Designing a minibinder against 5'-deoxynucleotidase

The target is 5'-deoxynucleotidase, with the sequence: MDEGILEWLHLKNVARAGWVRAGVESPESVAAHSWGMSLLALHLCPQHLDLAKVLSLCLVHDLPEVRVGDLTPHDDCSTKAQDERKAMEELAPQWLSLFDEYEASSTPEAEFVKQLDKLDMGLQAKVYQQEQGIDLDEFISSAKKRISESKLSSFLE

The starting minibinder is: QFPPYLTERQRKYELMVELYLRALRYARRNGISSKEFRRYYDRMDEIFRNMSEEELRRLLEALQ

In silico complex, binder last:
Amino acid sequence: MDEGILEWLHLKNVARAGWVRAGVESPESVAAHSWGMSLLALHLCPQHLDLAKVLSLCLVHDLPEVRVGDLTPHDDCSTKAQDERKAMEELAPQWLSLFDEYEASSTPEAEFVKQLDKLDMGLQAKVYQQEQGIDLDEFISSAKKRISESKLSSFLE
Amino acid sequence: QFPPYLTERQRKYELMVELYLRALRYARRNGISSKEFRRYYDRMDEIFRNMSEEELRRLLEALQ
């Protein structure tokens, strides 16, 4: 059995613990979040951006979380970044350049995907707030502030 | 229980998330607000991150 591919797919089982901290039961997986970003990208990607690159960035940007998870927030930012990059290099060296592009926001595609990350989070917060009766206005407001493209942030209105 | 390719770090993460979910379910049954639960979560996170995988596993089993 190819354990490398199976490890990638384990991302489907890695819960986003930040939702549990916020009071959300049955939190989405990291893979579900990446899928949500990819769907938004398919619908919203501007014609002048490379859709294939945008979709690729959506799919791979959080792949290192299969190894490092979200529960190392007490590590400083440089340690977490080093751990994630090392994990990415070991998991999927063929996609390391895409990971680096995303982390650096070095292209218009990467910048757009960074905004989709916030949009997906804000929309998911609206869903949880409505379905579970939890106050998540902080998450929705944060997403609005972190999205510079008004066409995107308007979905959170 | 865990796939053989998971690291100790990832196994701890999954055990901690399960413990948090159980705590959240109890908090909601007892009328603890989401705001107050975040404070309990942060206290638990401090404790659990200093526990070994085996200690977390035993705690989880004891709660069943």

Nothing here is measured experimentally; all structures and binding effects are computational predictions.

Relative to the starting design, our parent sequence, would R9F with Y13F be expected to raise or lower binding?

Prediction: Lower it, most likely. Both swaps sit in the binder's first helix. F9 still rests on target V68 but cannot make arginine's salt bridge to target D83. F13, lacking the hydroxyl, loses the hydrogen bonds to the backbone of target A15 and A17. Either loss could matter.

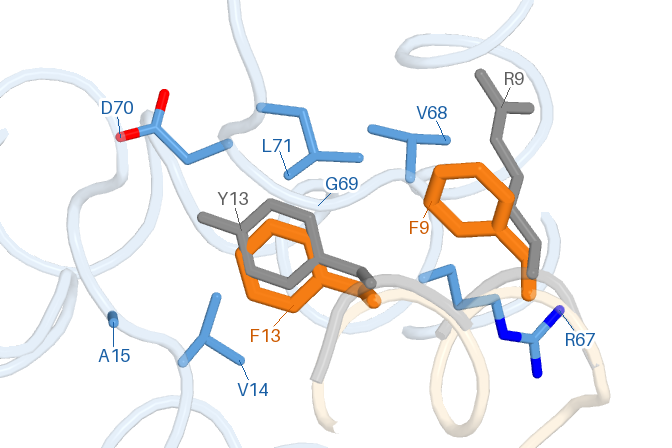
Y13F and R9F near target A15, V68 and G69, with old side chains gray, new ones orange and target residues blue. The close-ups each come from a single predicted structure, whose polar contacts are dashed; the text follows the consensus of the predictions, so the two can differ.

Should the candidate with L24N and D42F be tagged better, worse or a tie?

Prediction: A tie. In the first helix, N24 gives up leucine's packing on target V24 and E25 but hydrogen-bonds to the backbone of target G23. In the second, F42 trades a salt bridge with target R21 for contact with target H74. Gains and losses may cancel, and the parent sequence stays.

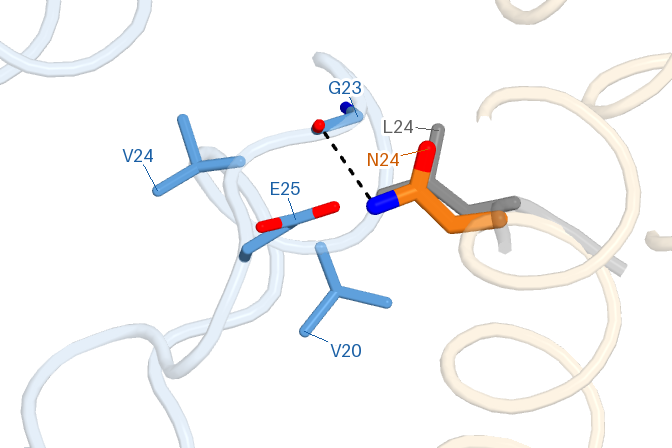
L24N beside target G23, V24 and E25.

Is predicted binding gained or reduced with P3E and R49M?

Prediction: Reduced. P3, in the binder's opening loop, lies against target H10, whereas glutamate finds no lasting partner. M49 in the second helix settles on target T72, which arginine only grazed. That apparently fails to offset the losses, which include binder Y13's hold on target A17.

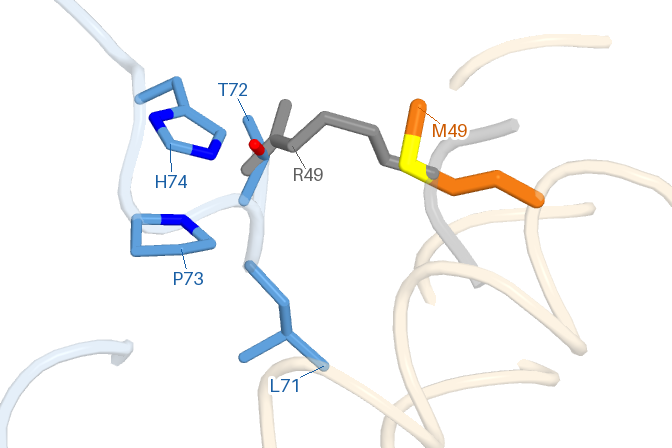
R49M beside target L71, T72 and H74.

Which is expected to bind more tightly, the candidate with E14R, L21Y and R49M or the parent sequence?

Prediction: The parent sequence, by far. The candidate cannot be placed reliably on the target, so its contacts are unknown. In the parent, binder E14 hydrogen-bonds to target H10 and binder L21 fits against target V20 and P27. Reversing a charge or crowding that nonpolar patch could each be responsible.

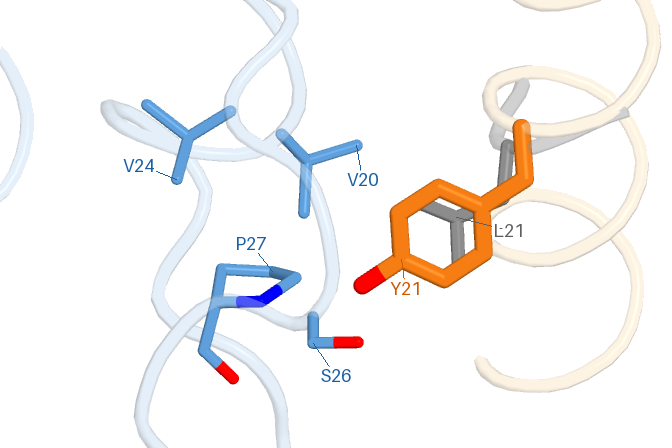
L21Y near target V20 and P27.

Would L21Y, L24V and R28G together be expected to raise or lower binding?

Prediction: Lower it sharply, again with no dependable binding position. All of these first-helix residues touch the target stretch from V20 to P27 in the parent. Glycine cannot make R28's salt bridge to target E25 and tends to loosen helices. L21Y is suspect, recurring from the last candidate, but is not tested alone.

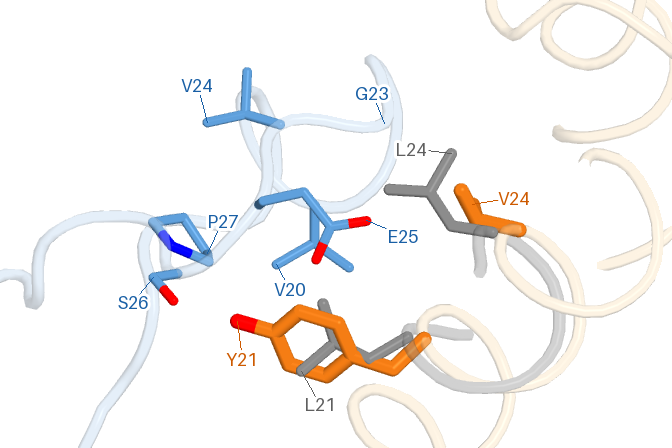
L21Y and L24V near target V20, G23 and P27.

Does the candidate with Y5L, Y13W and R25Y come out better, worse or tied?

Prediction: Much worse, and the binder shifts. L5 scarcely reaches target E7, where tyrosine covered target L6 and E7. W13 touches target A17 and G69 but loses tyrosine's backbone hydrogen bonds, suggesting that a larger ring is no substitute. Binder position 25 makes little contact before or after.

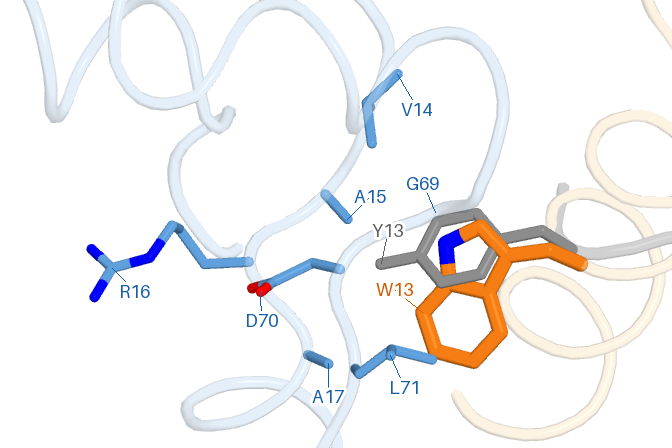
Y13W among target A15, A17 and G69.

With Y13F, E14S and F37V, is modelled binding gained or reduced?

Prediction: Greatly reduced. F13 lies against target V14, G69, D70 and L71, yet again lacks the hydrogen bonds. The shorter S14 loses the bond to target H10, and V37 in the second helix loses a faint touch on target V20 and R21. Nonpolar packing seems unable to replace these polar links.

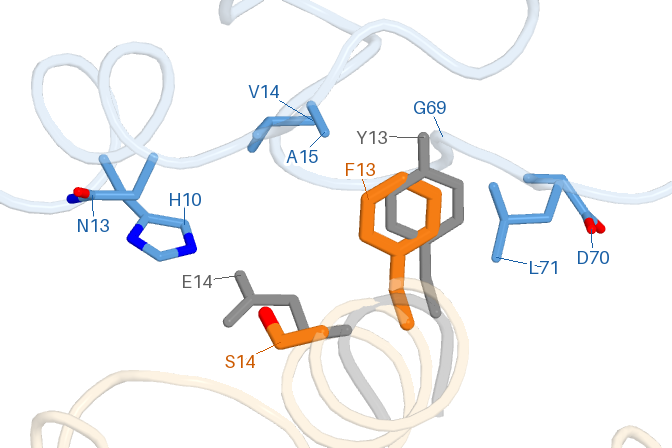
Y13F and E14S near target H10, V14 and G69.

Compare the candidate carrying Y5F, T7S and D45N with the parent sequence: which should bind more tightly?

Prediction: The candidate. In the opening loop, F5 keeps target L6 and E7 and adds H10, while S7 hydrogen-bonds to the backbone of target R67, which threonine only brushed. N45 switches its hydrogen bond from target H74 to D75, an acidic partner that plausibly prefers a neutral amide. The credit cannot be divided, and this becomes the parent sequence.

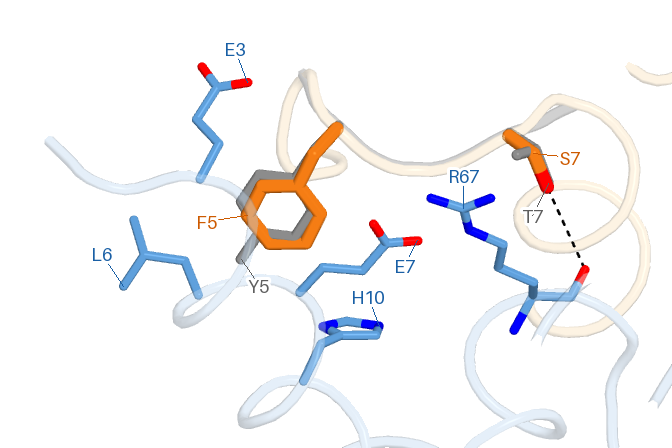
Y5F and T7S near target L6, E7, H10 and R67.

Against this parent sequence, would F5Y, R28F and R38I be expected to raise or lower binding?

Prediction: Lower it considerably. F28 loses the salt bridge to target E25 and the hydrogen bond to target G23's backbone. I38 still touches target R21 but forfeits a salt bridge to target E138, and Y5 exchanges target H10 for E3. Removing the positive charge beside target E25 is a likely cost.

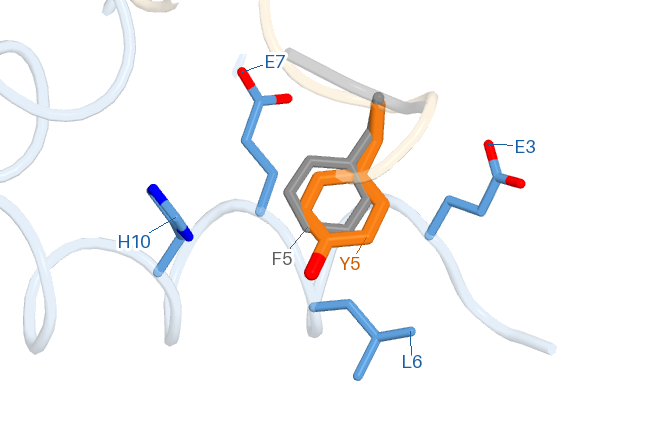
F5Y beside target E3, L6, E7 and H10.

Which tag fits the candidate with P3Y, F5Y and R28Q: better, worse or tie?

Prediction: Worse, by a wide margin. Both loop tyrosines keep their predecessors' target partners. Q28, however, only skims target G23 and E25, and binder Y13 loses contact with target V14 and A17. A shorter, uncharged side chain appears unable to do arginine's job at 28.

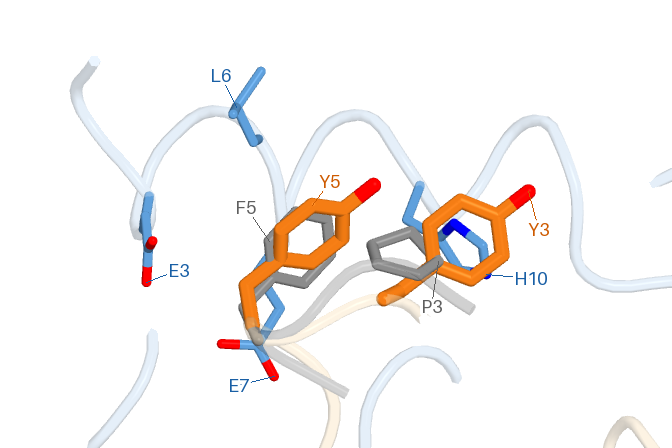
F5Y and P3Y near target L6, E7 and H10.

Do Q10P and L24Y bring a predicted gain or reduction in binding?

Prediction: A large reduction, with no trustworthy placement. In the parent, binder Q10 lies against target V66 and R67 and hydrogen-bonds to target G69's backbone. Proline removes that amide and may distort the first helix, while tyrosine at 24 may be too bulky for the target loop at G23.

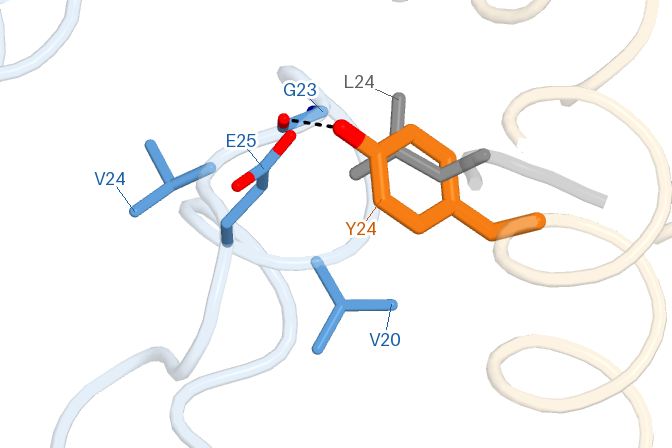
L24Y beside target G23, V24 and E25.

Between the parent sequence and the candidate with L24R, F37N and Y41R, which is the tighter binder in the models?

Prediction: The parent sequence, easily. R24 hydrogen-bonds to the target backbone at G23, and R41 at V20 and R21, but N37 loses even its light contact. Replacing the second helix's aromatic rings and adding positive charge near target R21 may outweigh the new bonds.

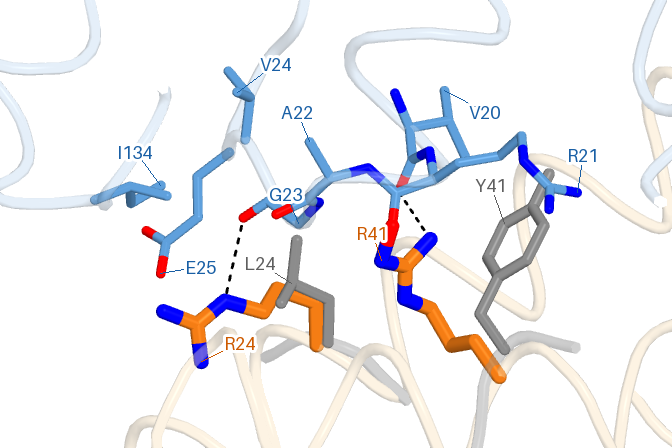
Y41R and L24R around target V20, R21 and G23.

Would R28L with R38E be expected to raise or lower binding?

Prediction: Lower it steeply, leaving no reliable model of the complex. Leucine cannot keep R28's salt bridge to target E25. Glutamate at 38 might suit target R21, but would face the like charge of target E138, arginine's former partner.

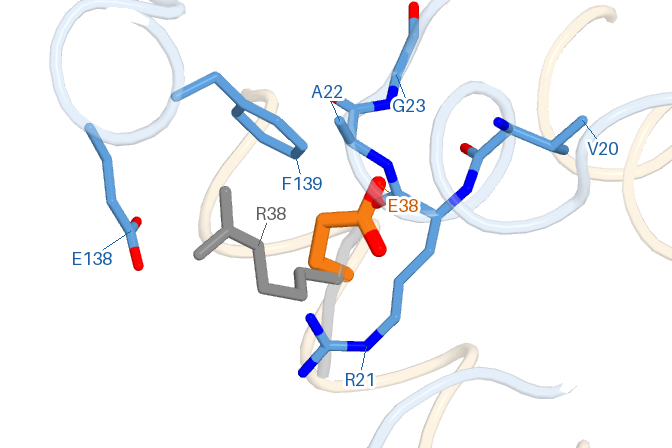
R38E, laid onto the parent's pose, near target R21 and E138.

Is the candidate with Q10I and Y20V better, worse or a tie?

Prediction: A tie, so the parent sequence stays. I10 drops the hydrogen bond to target G69 but keeps V66 and R67 and adds V14. The binder's new valine at 20 meets the target's V20, which tyrosine hardly reached. Extra nonpolar contact may balance the lost bond.

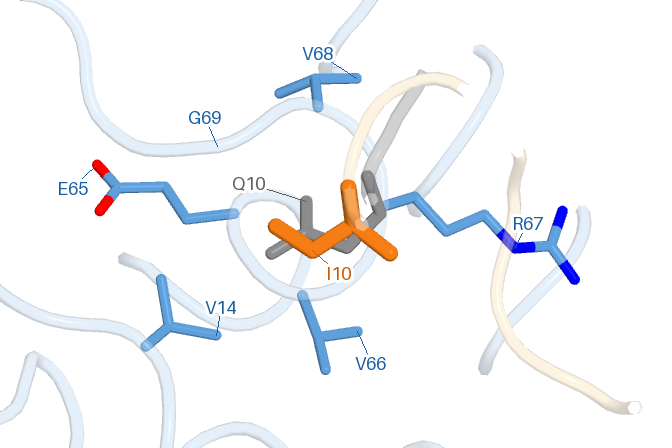
Q10I among target V14, V66, R67 and G69.

Is computed binding gained or reduced with L24N and R38A?

Prediction: Gained, and both swaps join the parent sequence. N24 again hydrogen-bonds to target G23's backbone. A38 gives up the salt bridge to target E138 but still touches target R21, without putting a positive charge beside it. Relieving that repulsion may help, though L24N's earlier tie involved another swap and parent, so neither effect is isolated.

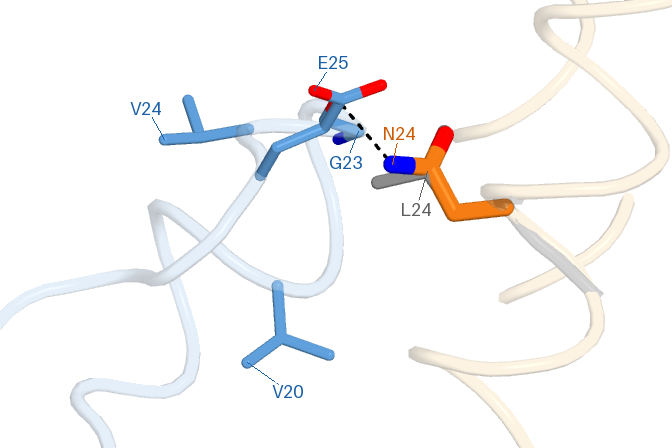
L24N near target V20, G23 and V24.

Which is predicted to hold the target more tightly, the candidate with F37H and Y41N or the parent sequence?

Prediction: The parent sequence, by a long way. H37 makes only glancing contact with target G23, where phenylalanine now sits. N41 hydrogen-bonds to target R21's backbone but abandons tyrosine's packing on target V20 and R21. This patch seems to favor broad, largely nonpolar rings.

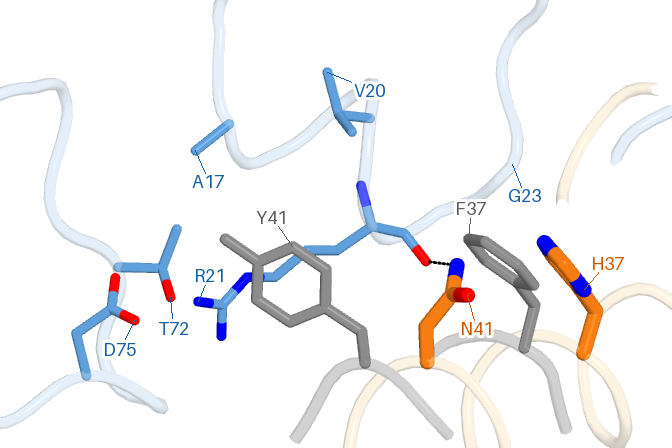
Y41N and F37H near target V20, R21 and G23.

Would N24A, F37Y and D42P be expected to raise or lower binding?

Prediction: Lower it, most likely. A24 still touches target G23 but loses the hydrogen bond. P42 exchanges the salt bridge to target R21 for contact with target H74 and may strain the second helix. Y37 extends its packing to target A22, apparently not enough to compensate.

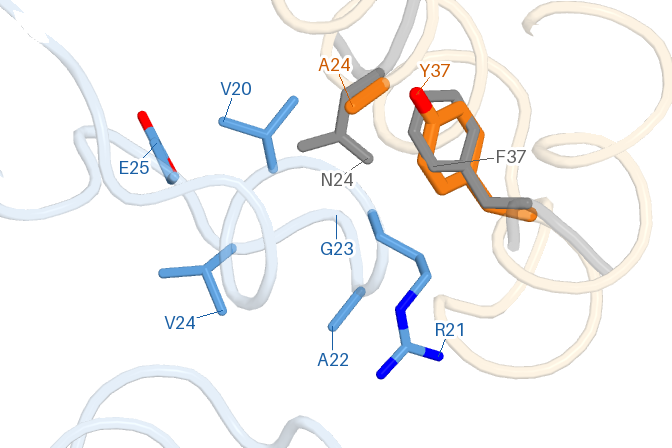
F37Y and N24A beside target A22 and G23.

How should the candidate with P3H, L6H and Y13R be tagged: better, worse or tie?

Prediction: Far worse. Binder H3 loses target H10, although binder H6 adds a hydrogen bond to it. R13 bonds to the backbone of target V66, R67 and V68, abandoning tyrosine's site at target A15 and A17. Binder S7 and R9 lose their own bonds to R67 and V68, perhaps displaced by the arginine.

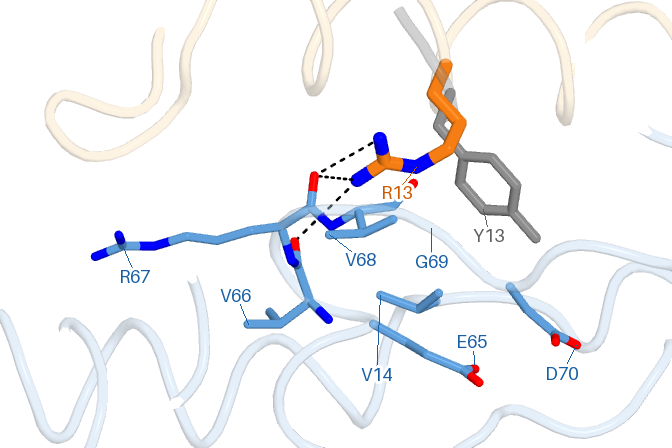
Y13R near target V66, R67, V68 and G69.

With E14Q, Y20F and S34N, is expected binding gained or reduced?

Prediction: Gained, and the swaps are kept. Q14 leaves target H10 to hydrogen-bond with target N13's backbone, and N34 in the second helix moves its backbone partner from target A22 to D135. F20 keeps tyrosine's contact with target V20. Binder Q10 also trades its bond to target G69 for bonds along the backbone of target E65 to R67. Any of these changes could contribute.

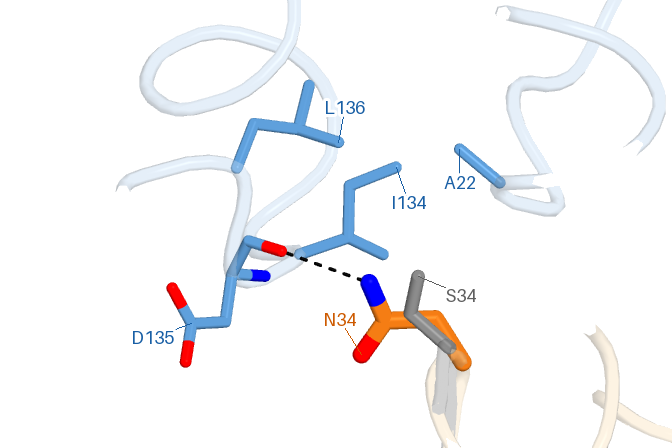
S34N near target A22, I134 and D135.

This last candidate is the best overall and is predicted to bind far better than the start. It carries Y5F, T7S, E14Q, Y20F, L24N, S34N, R38A and D45N: QFPPFLSERQRKYQLMVELFLRANRYARRNGISNKEFARYYDRMNEIFRNMSEEELRRLLEALQ

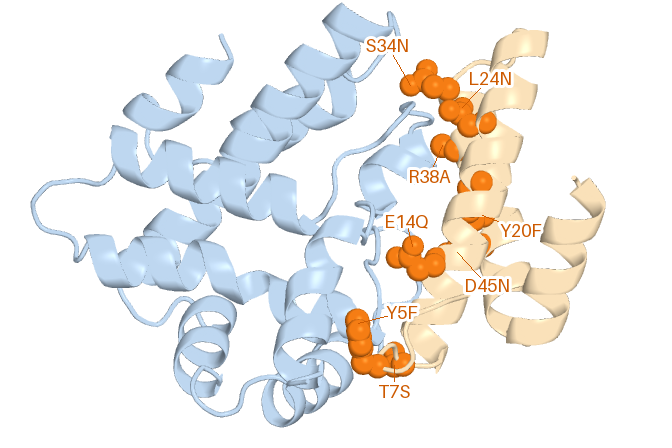
The final complex, target pale blue and binder pale orange, with side chains that differ from the start as orange spheres.

What does this target want from a binder?

The predictions favor keeping binder Y13, whose ring and hydroxyl engage the target around A15, A17 and G69, and binder R28, which pairs with target E25. Every candidate replacing either fares worse, though always alongside other swaps. Binder R9 and D42 supply salt bridges to target D83 and R21. Aromatic rings at binder 5, 20, 37 and 41 cover the target around L6 and from V20 to G23, while binder L6 and L21 rest on target H10 and P27.

The best modelled design also uses neutral polar side chains at binder 7, 10, 14, 24 and 34 to reach the target's backbone, asparagine at 45 for target D75, and a small, uncharged residue at 38 beside target R21. The predictions argue against proline or glycine in the helices, tyrosine at 21 or 24, and polar replacements for the rings at 37 and 41, even when these add hydrogen bonds.